Engineer: The target is a type II toxin-antitoxin system PemK/MazF family toxin from Bacillota.

Target sequence: MEKKIMRGDIFYADLGTAIGSEQGGVRPVLIIQNNVGNKYSPTVIIAAITGSKKAEIPTHIMFSKHSSLRSKSTVLLEQIRTIDKSRLMGYIGNTSVRTQKKIDQALAVSIGIQKRKRR

Starting minibinder: MSERERKLDMEKFVEVEEEKDGGGIIHYILIPRLENGKPYLDMFRQFEDFSLELVKTYKIKSLELLIEFMKEHGNKDEPLTYSEFKEKAKEIEV

This is the structural model for those sequences.
């Protein structure tokens, strides 16, 4: 795919067969990879998005309905994957700066990064 | 049309809505695809969790017609009705 991919973008993606509680199939995903990787890597790092109601936990970030999605969206920062760029399909849109800040905090929680003092 | 512009149109999707008896609405997402150089348009049913299930694949007469369809209808705020899509499909499918 030649489309410019930026952190905070939303695409449809084919995640393939899911096992157990994994989010799978063709669904919206959020790009969480840094933009150097988005430009030069054959892969991207994504988090799954669902329209289903989800428990309010630190790794679930709800955001306002995107014009192309029918209902409130929840990004699941515990459902992160590396996928080949070829799995990306239709471009849906991007997330606001406010939403991206919430996502950053949730991602840190999801992967166990503790906040540190500024130097 | 440049190769870059053709690729951008092929990265779009089309929303379709079908009204059923009893007032329910079925939501579809159309996504274009090339397989071995051959153009297809995949119709997915979209569920409430946003997952997509493939329900039909249309073989398209030519890549040019598929790109024109995606340029005209892709990523629009208003969905096509199901009957509008069926009429368009007759013009472009094999």
């Amino acid at each position: 795919m030649e489309k410019k991919i930026m952190r905070g973008d939303i695409f449809y993606a084919d995640l393939g067969t899911a096992i157990g509680s994994e989010q799978g199939g063709v669904r919206p995903v959020l790009i969480i990879q840094n933009n150097v990787g988005n430009k030069y890597s054959p892969t991207v790092i994504i988090a799954a998005i669902t329209g289903s109601k989800k428990a309010e936990i630190p790794t679930h970030i709800m955001f306002s309905k995107h014009s192309s999605l029918r209902s409130k969206s929840t990004v699941l920062l515990e459902q992160i994957r590396t996928i080949d760029k070829s799995r990306l399909m239709g471009y849906i849109g991007n997330t606001s700066v406010r939403t991206q800040k919430k996502i950053d905090q949730a991602l840190a929680v999801s992967i166990g990064i503790q906040k540190r003092k500024r130097r | 049309m440049s190769e870059r512009e053709r690729k951008l149109d092929m990265e779009k999707f089309v929303e379709v809505e079908e009204e059923k008896d009893g007032g329910g609405i079925i939501h579809y997402i159309l996504i274009p695809r090339l397989e071995n150089g051959k153009p297809y348009l995949d119709m997915f049913r979209q569920f409430e969790d946003f997952s997509l299930e493939l329900v039909k694949t249309y073989k398209i007469k030519s890549l040019e017609l598929l790109i024109e369809f995606m340029k005209e209808h892709g990523n629009k705020d208003e969905p096509l009705t199901y009957s509008e899509f069926k009429e368009k499909a007759k013009e472009i499918e094999v």

Analyst: Every structure and outcome here is predicted, and none comes from measurement.

Engineer: Binder Glu11 to Leu: keep or toss, binding-wise?

Analyst: Keep; predicted binding improves. Both residues at this loop position lie against target Lys3 and form a backbone hydrogen bond with target Tyr91. Leucine also reaches target Met1, and binder Leu8 meets target Glu2. The added nonpolar packing may outweigh the contacts lost with target Gly90 and Ile49. This candidate becomes the template, the best design so far, on which further mutations are made.

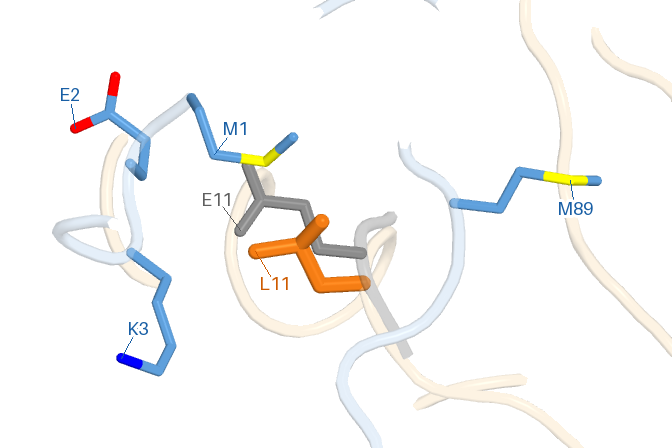
Binder Glu11 to Leu, with the old side chain in gray, the new one in orange, and target Met1, Glu2, Lys3 and Met89 in blue. Here and below, any dashes link polar atoms that lie close in one sampled model; the description keeps to bonds found in a majority of the models.

Engineer: Do Lys7 to Leu and Leu52 to Phe together make this a weaker binder?

Analyst: Yes, it is predicted to be far weaker. In the template, Lys7 in the first helix forms a salt bridge with target Glu2, while Leu52 in the fourth strand rests on target Tyr12 and Val26 and pairs with the latter's backbone. The candidate cannot be placed reliably on the target, so its contacts are unknown, and neither mutation can be blamed alone.

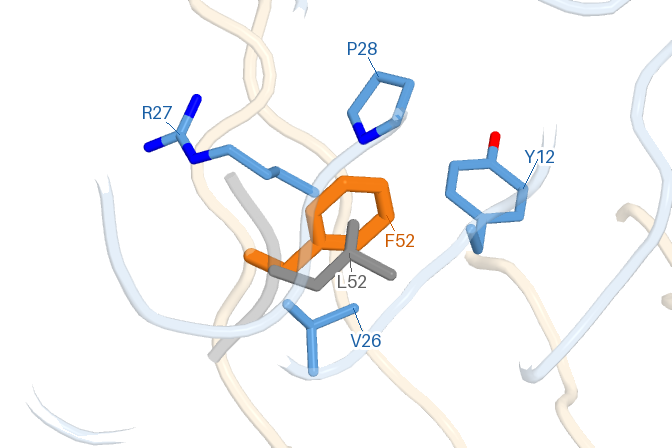
Binder Leu52 to Phe, with target Tyr12, Val26, Arg27 and Pro28.

Engineer: Rank Phe13 to Trp against the template: which binds more strongly?

Analyst: The template, by prediction. In this binder loop, tryptophan keeps phenylalanine's contacts with target Tyr12, Ser68 and Ile92 and adds a hydrogen bond to the backbone of target Tyr91. Those contacts don't explain the decline, though the larger ring may be awkward to accommodate.

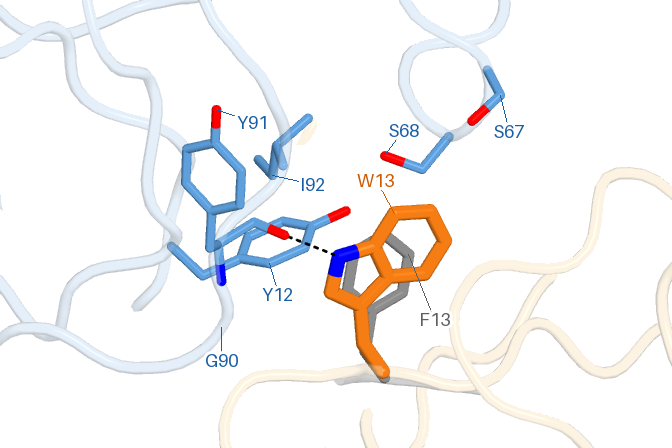
Binder Phe13 to Trp, with target Tyr12, Ser68, Tyr91 and Ile92.

Engineer: Should I prioritize Lys7 to Leu with Gln46 to Val when choosing which binders to make?

Analyst: No, deprioritize it; computed binding falls. Lys7 gives up its salt bridge to target Glu2, and Gln46, in the third strand, its hydrogen bond to target Arg70. Neither nonpolar replacement finds a lasting partner, and contacts shift elsewhere too. Losing the polar links is a plausible cause, but their separate costs are unknown.

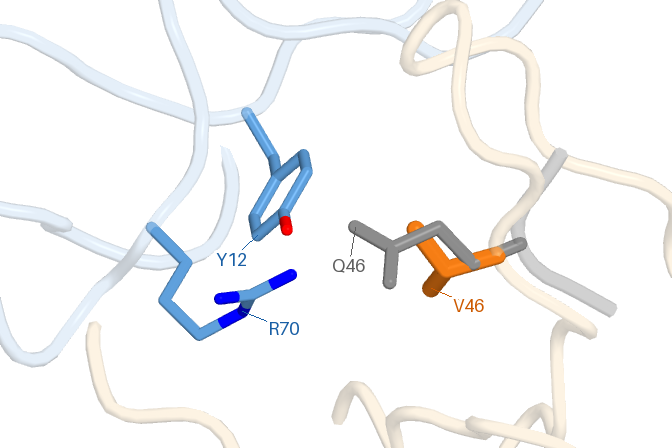
Binder Gln46 to Val, with target Tyr12 and Arg70.

Engineer: Does Asp49 to Thr raise, lower or preserve binding?

Analyst: It lowers predicted binding. This loop residue makes hydrogen bonds involving the backbone with target Arg27, Thr50 and Gly51, and threonine retains them. Being neutral, however, it cannot replace aspartate's salt bridge to target Arg27, which suggests that the negative charge matters.

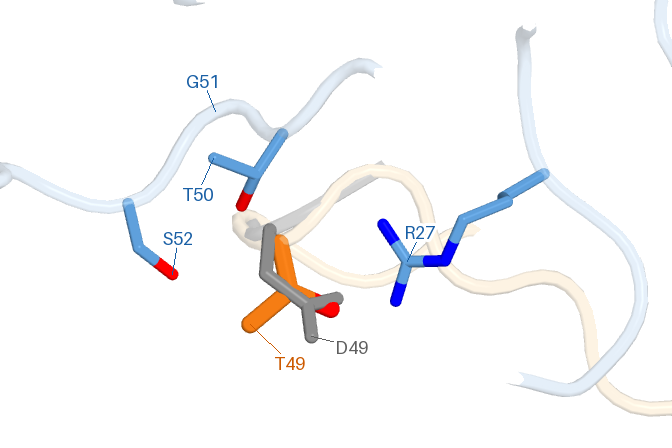
Binder Asp49 to Thr, with target Arg27, Thr50, Gly51 and Ser52.

Engineer: Could Leu11 to Asp give the binder a tighter hold?

Analyst: No, the modelled hold is looser. Aspartate keeps the backbone bond to target Tyr91 but trades packing against target Met1 and Lys3 for a salt bridge to that lysine. Binder Leu8 also leaves target Glu2. Both acidic residues trail leucine here, perhaps because a charge pair scarcely repays the cost of shedding water.

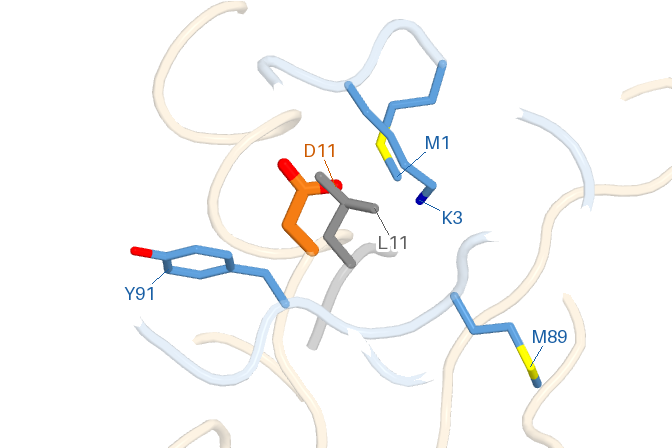
Binder Leu11 to Asp, with target Met1, Lys3, Met89 and Tyr91.

Engineer: Phe13 to Val: keep or toss?

Analyst: Keep; binding is expected to improve. Valine stays against target Tyr12, exchanges target Ser68 and Ile92 for Gly90, and gains a backbone-to-backbone hydrogen bond with target Tyr91, which binder Lys12 now touches too. Some packing on target Met1 and Glu2 disappears. A smaller side chain may let the backbones approach, which would also fit tryptophan's result. This is the new template.

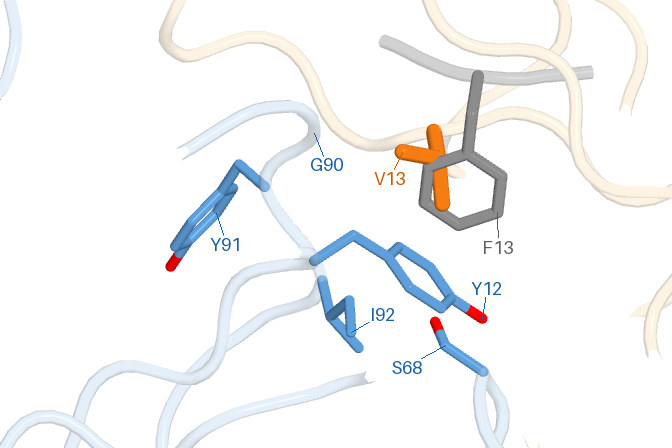
Binder Phe13 to Val, with target Tyr12, Ser68, Gly90, Tyr91 and Ile92.

Engineer: Does Arg6 to Leu make it a weaker binder?

Analyst: No, predicted binding is about the same. In the first helix, arginine and leucine alike only graze target Glu2, so there is probably little to lose. Binder Met10 settles against target Tyr91 without evident benefit, and the template keeps Arg6.

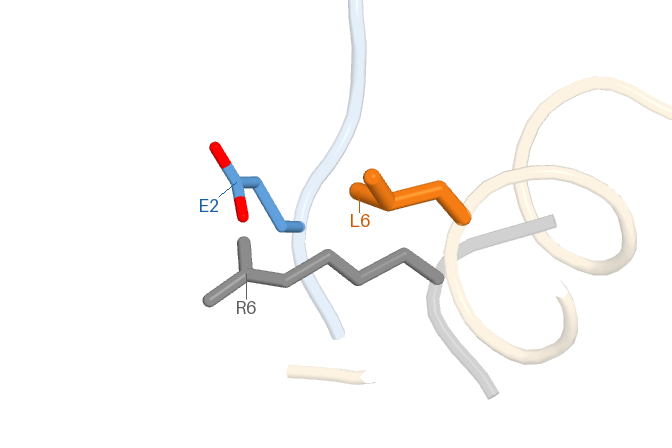
Binder Arg6 to Leu, with target Glu2.

Engineer: Which binds more strongly, Met10 to Asp or the template?

Analyst: Neither; they look equivalent in the predictions. Methionine, in the first helix, only brushes target Lys4 and Tyr91. Aspartate does likewise and also skims target Lys3, but forms no salt bridge with either lysine. Merely being near opposite charges seems insufficient, and Met10 stays.

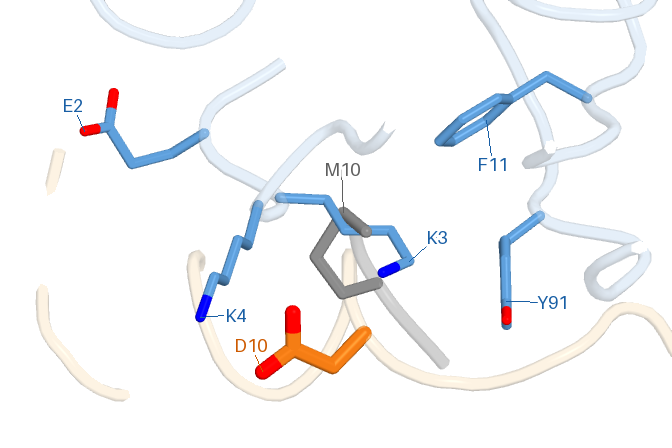
Binder Met10 to Asp, with target Lys3, Lys4, Phe11 and Tyr91.

Engineer: Should I prioritize Arg6 to Met?

Analyst: There is no particular reason to; computed binding is essentially unchanged. A faint contact with target Glu2 gives way to an equally faint one with target Met1, and binder Met10 again meets target Tyr91. The template stays as it is.

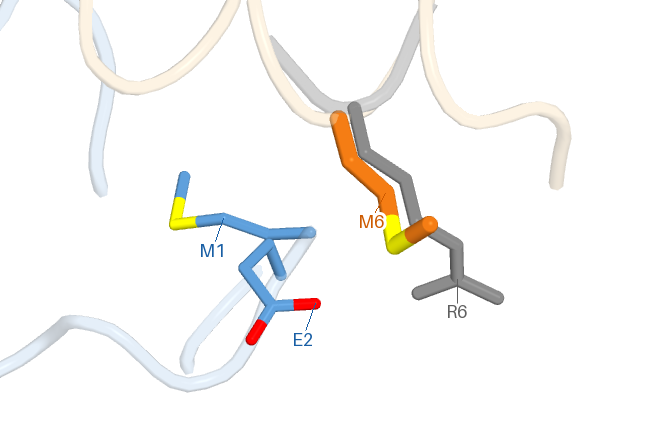
Binder Arg6 to Met, with target Met1 and Glu2.

Engineer: Tell me whether Arg6 to Asn with Phe44 to Tyr raises, lowers or preserves binding.

Analyst: The pair preserves predicted binding. Asparagine has no persistent target contact, where arginine had little anyway. In the third strand, tyrosine leans on target Met89 just as phenylalanine does, so the shared aromatic ring may be what counts. Neither mutation is carried forward.

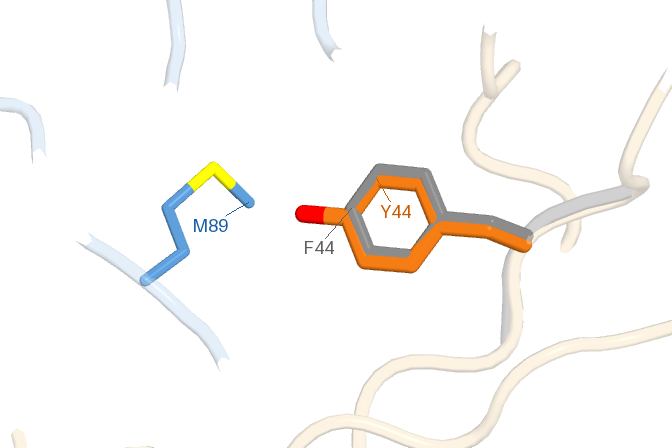
Binder Phe44 to Tyr, with target Met89.

Engineer: Could Asp49 to Leu tighten the hold on the target?

Analyst: No, a far looser hold is predicted. Leucine keeps a backbone hydrogen bond with target Arg27 and touches target Ser52, but loses the salt bridge and the bonds to target Thr50 and Gly51. Threonine keeps those bonds and suffers a smaller setback, suggesting that both the charge and the loop's hydrogen bonding contribute.

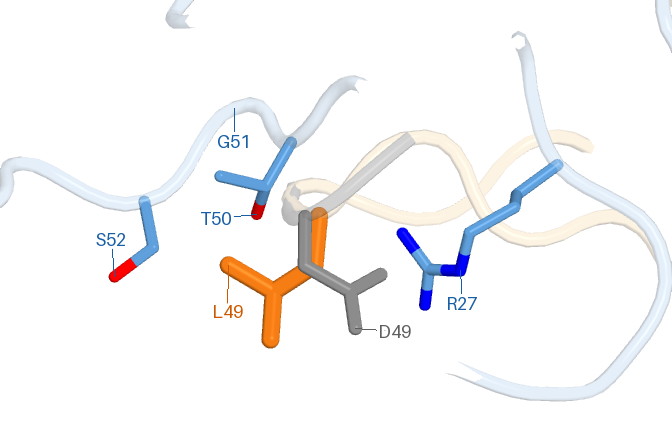
Binder Asp49 to Leu, with target Arg27, Thr50, Gly51 and Ser52.

Engineer: Keep or toss Asp9 to Lys?

Analyst: Keep; modelled binding improves. From the first helix, aspartate hardly reaches target Tyr91. Lysine pairs with that residue's backbone, lies along target Leu88 and Met89, and hydrogen bonds to the backbones of target Ser86 and Leu88. Its long chain and terminal amine probably suit a patch offering both nonpolar surface and carbonyl oxygens. Binder Met10 also gains target Ile5, although binder Glu3 comes near the like charge of target Glu2. This candidate becomes the template.

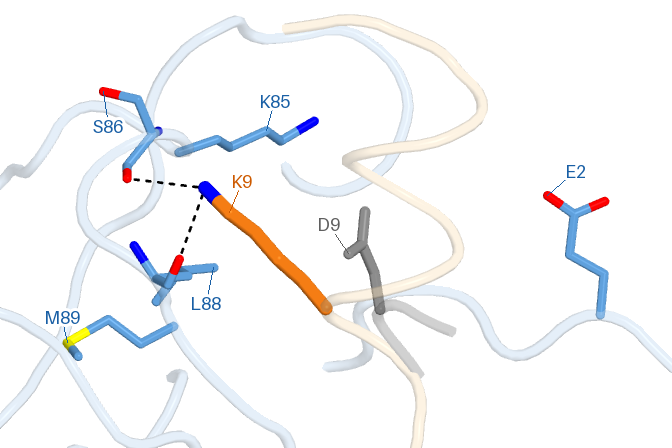
Binder Asp9 to Lys, with target Lys85, Ser86, Leu88 and Met89.

Engineer: Does Leu11 to Ala weaken the binder?

Analyst: Yes, it is predicted to be weaker. In this template Leu11 only skims target Tyr91, as alanine does, so direct contacts don't explain it. However, binder Lys9 loses its bond to target Ser86 and its packing on target Leu88 and Met89. Leucine may help position that neighbour, and a new salt bridge from binder Arg6 to target Glu2 apparently doesn't compensate.

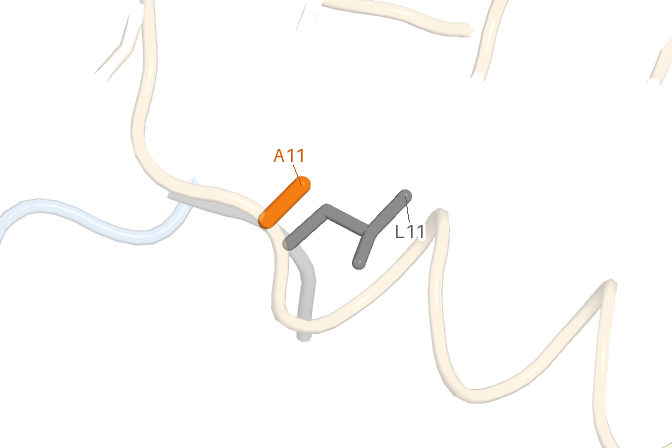
Binder Leu11 to Ala, with no target residue near enough to be drawn.

Engineer: Rank Leu11 to Gly plus Leu52 to Val against the template.

Analyst: The template is expected to bind far more strongly. Glycine, like leucine, has only a glancing contact with target Tyr91. Valine still touches target Tyr12 and Val26 but loses the backbone pairing with Val26, and binder Asp49 loses its salt bridge to target Arg27. A floppier loop, a disturbed strand or both could be responsible.

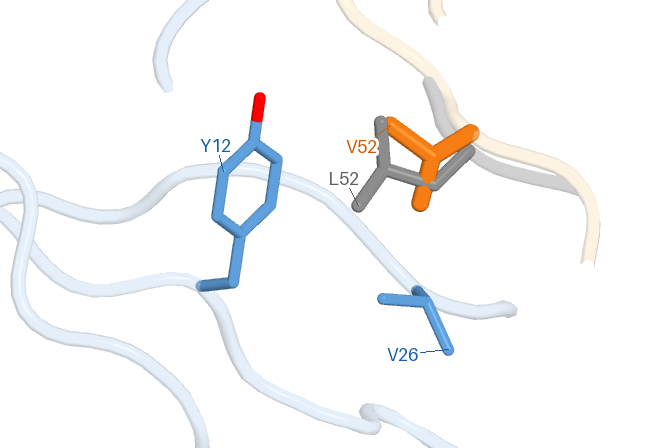
Binder Leu52 to Val, with target Tyr12 and Val26.

Engineer: Does Glu15 to Ser with His27 to Asp deserve priority?

Analyst: Yes, prioritize it; predicted binding rises. Glu15 in the first strand rests on target Ser68, and His27 in the second on target Arg70, whereas their replacements only brush those residues. Binder Pro79 now meets target Arg70, while binder Lys9 slips off target Met89. The smaller side chains may make room around the arginine, but the contacts give no clear explanation, and neither mutation can take sole credit. Both join the template.

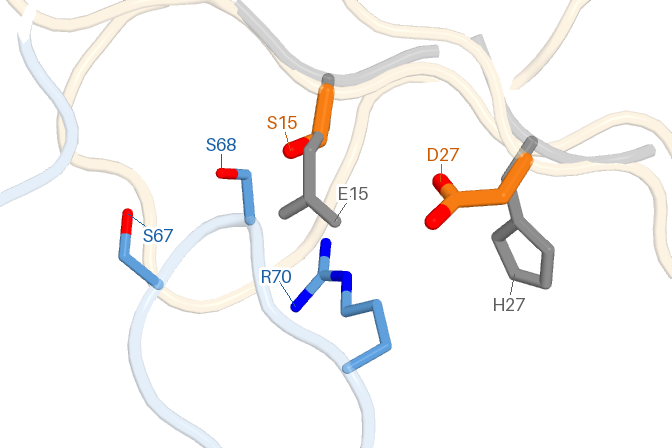
Binder Glu15 to Ser and His27 to Asp, with target Ser67, Ser68 and Arg70.

Engineer: Does Leu52 to Tyr raise, lower or preserve binding?

Analyst: It sharply lowers computed binding. Tyrosine keeps the packing on target Tyr12 and Val26, extends to target Arg27 and Pro28, and hydrogen bonds to that Tyr12. Yet the backbone pairing with target Val26 goes, as do binder Asp49's links to target Arg27 and Gly51. The ring probably displaces this segment, outweighing gains such as a salt bridge from binder Asp27 to target Arg70.

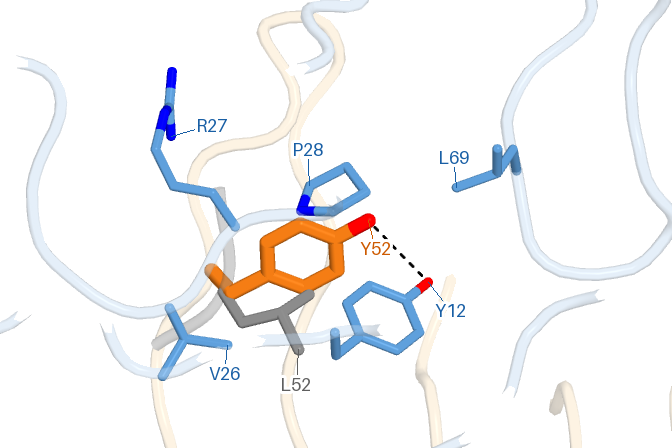
Binder Leu52 to Tyr, with target Tyr12, Val26, Arg27, Pro28 and Leu69.

Engineer: Which candidate is best overall?

Analyst: The one combining Asp9 to Lys, Glu11 to Leu, Phe13 to Val, Glu15 to Ser and His27 to Asp. It is predicted to bind far better than the starting design, and its interface is modelled with confidence.

Its sequence: MSERERKLKMLKVVSVEEEKDGGGIIDYILIPRLENGKPYLDMFRQFEDFSLELVKTYKIKSLELLIEFMKEHGNKDEPLTYSEFKEKAKEIEV

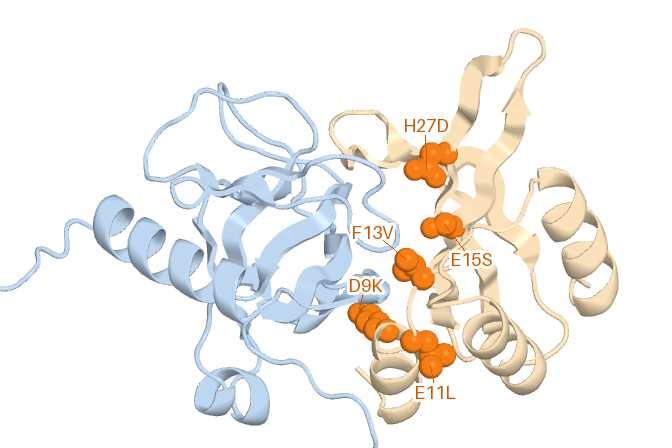
The whole final complex, with the target in pale blue, the binder in pale orange and the side chains that differ from the start as orange spheres.

Engineer: What does this target want from a binder?

Analyst: The predictions favor backbone pairing in two regions, supported by side chains that fit. At target Tyr91, they prefer a long, hydrogen-bonding lysine at binder position 9, a compact valine over an aromatic ring at 13, and leucine over alanine or an acid at 11. Around target Val26 and Arg27, they favor a negatively charged aspartate at binder position 49 and leucine at 52. Every candidate replacing that leucine fares far worse, though only tyrosine is examined alone.

Binder Ile29, Ile31 and Phe44 supply nonpolar packing across target Tyr12 and Met89, binder Phe50 sits against target Pro28 and Leu69, and binder Gln46 adds hydrogen bonds, but no candidate isolates their contributions. Binder Ser15 and Asp27 are favored as a pair, while position 6 tolerates each replacement considered. Above all, the predictions argue against removing the charge facing target Arg27, or adding bulk that gains side-chain contacts at the expense of backbone hydrogen bonds.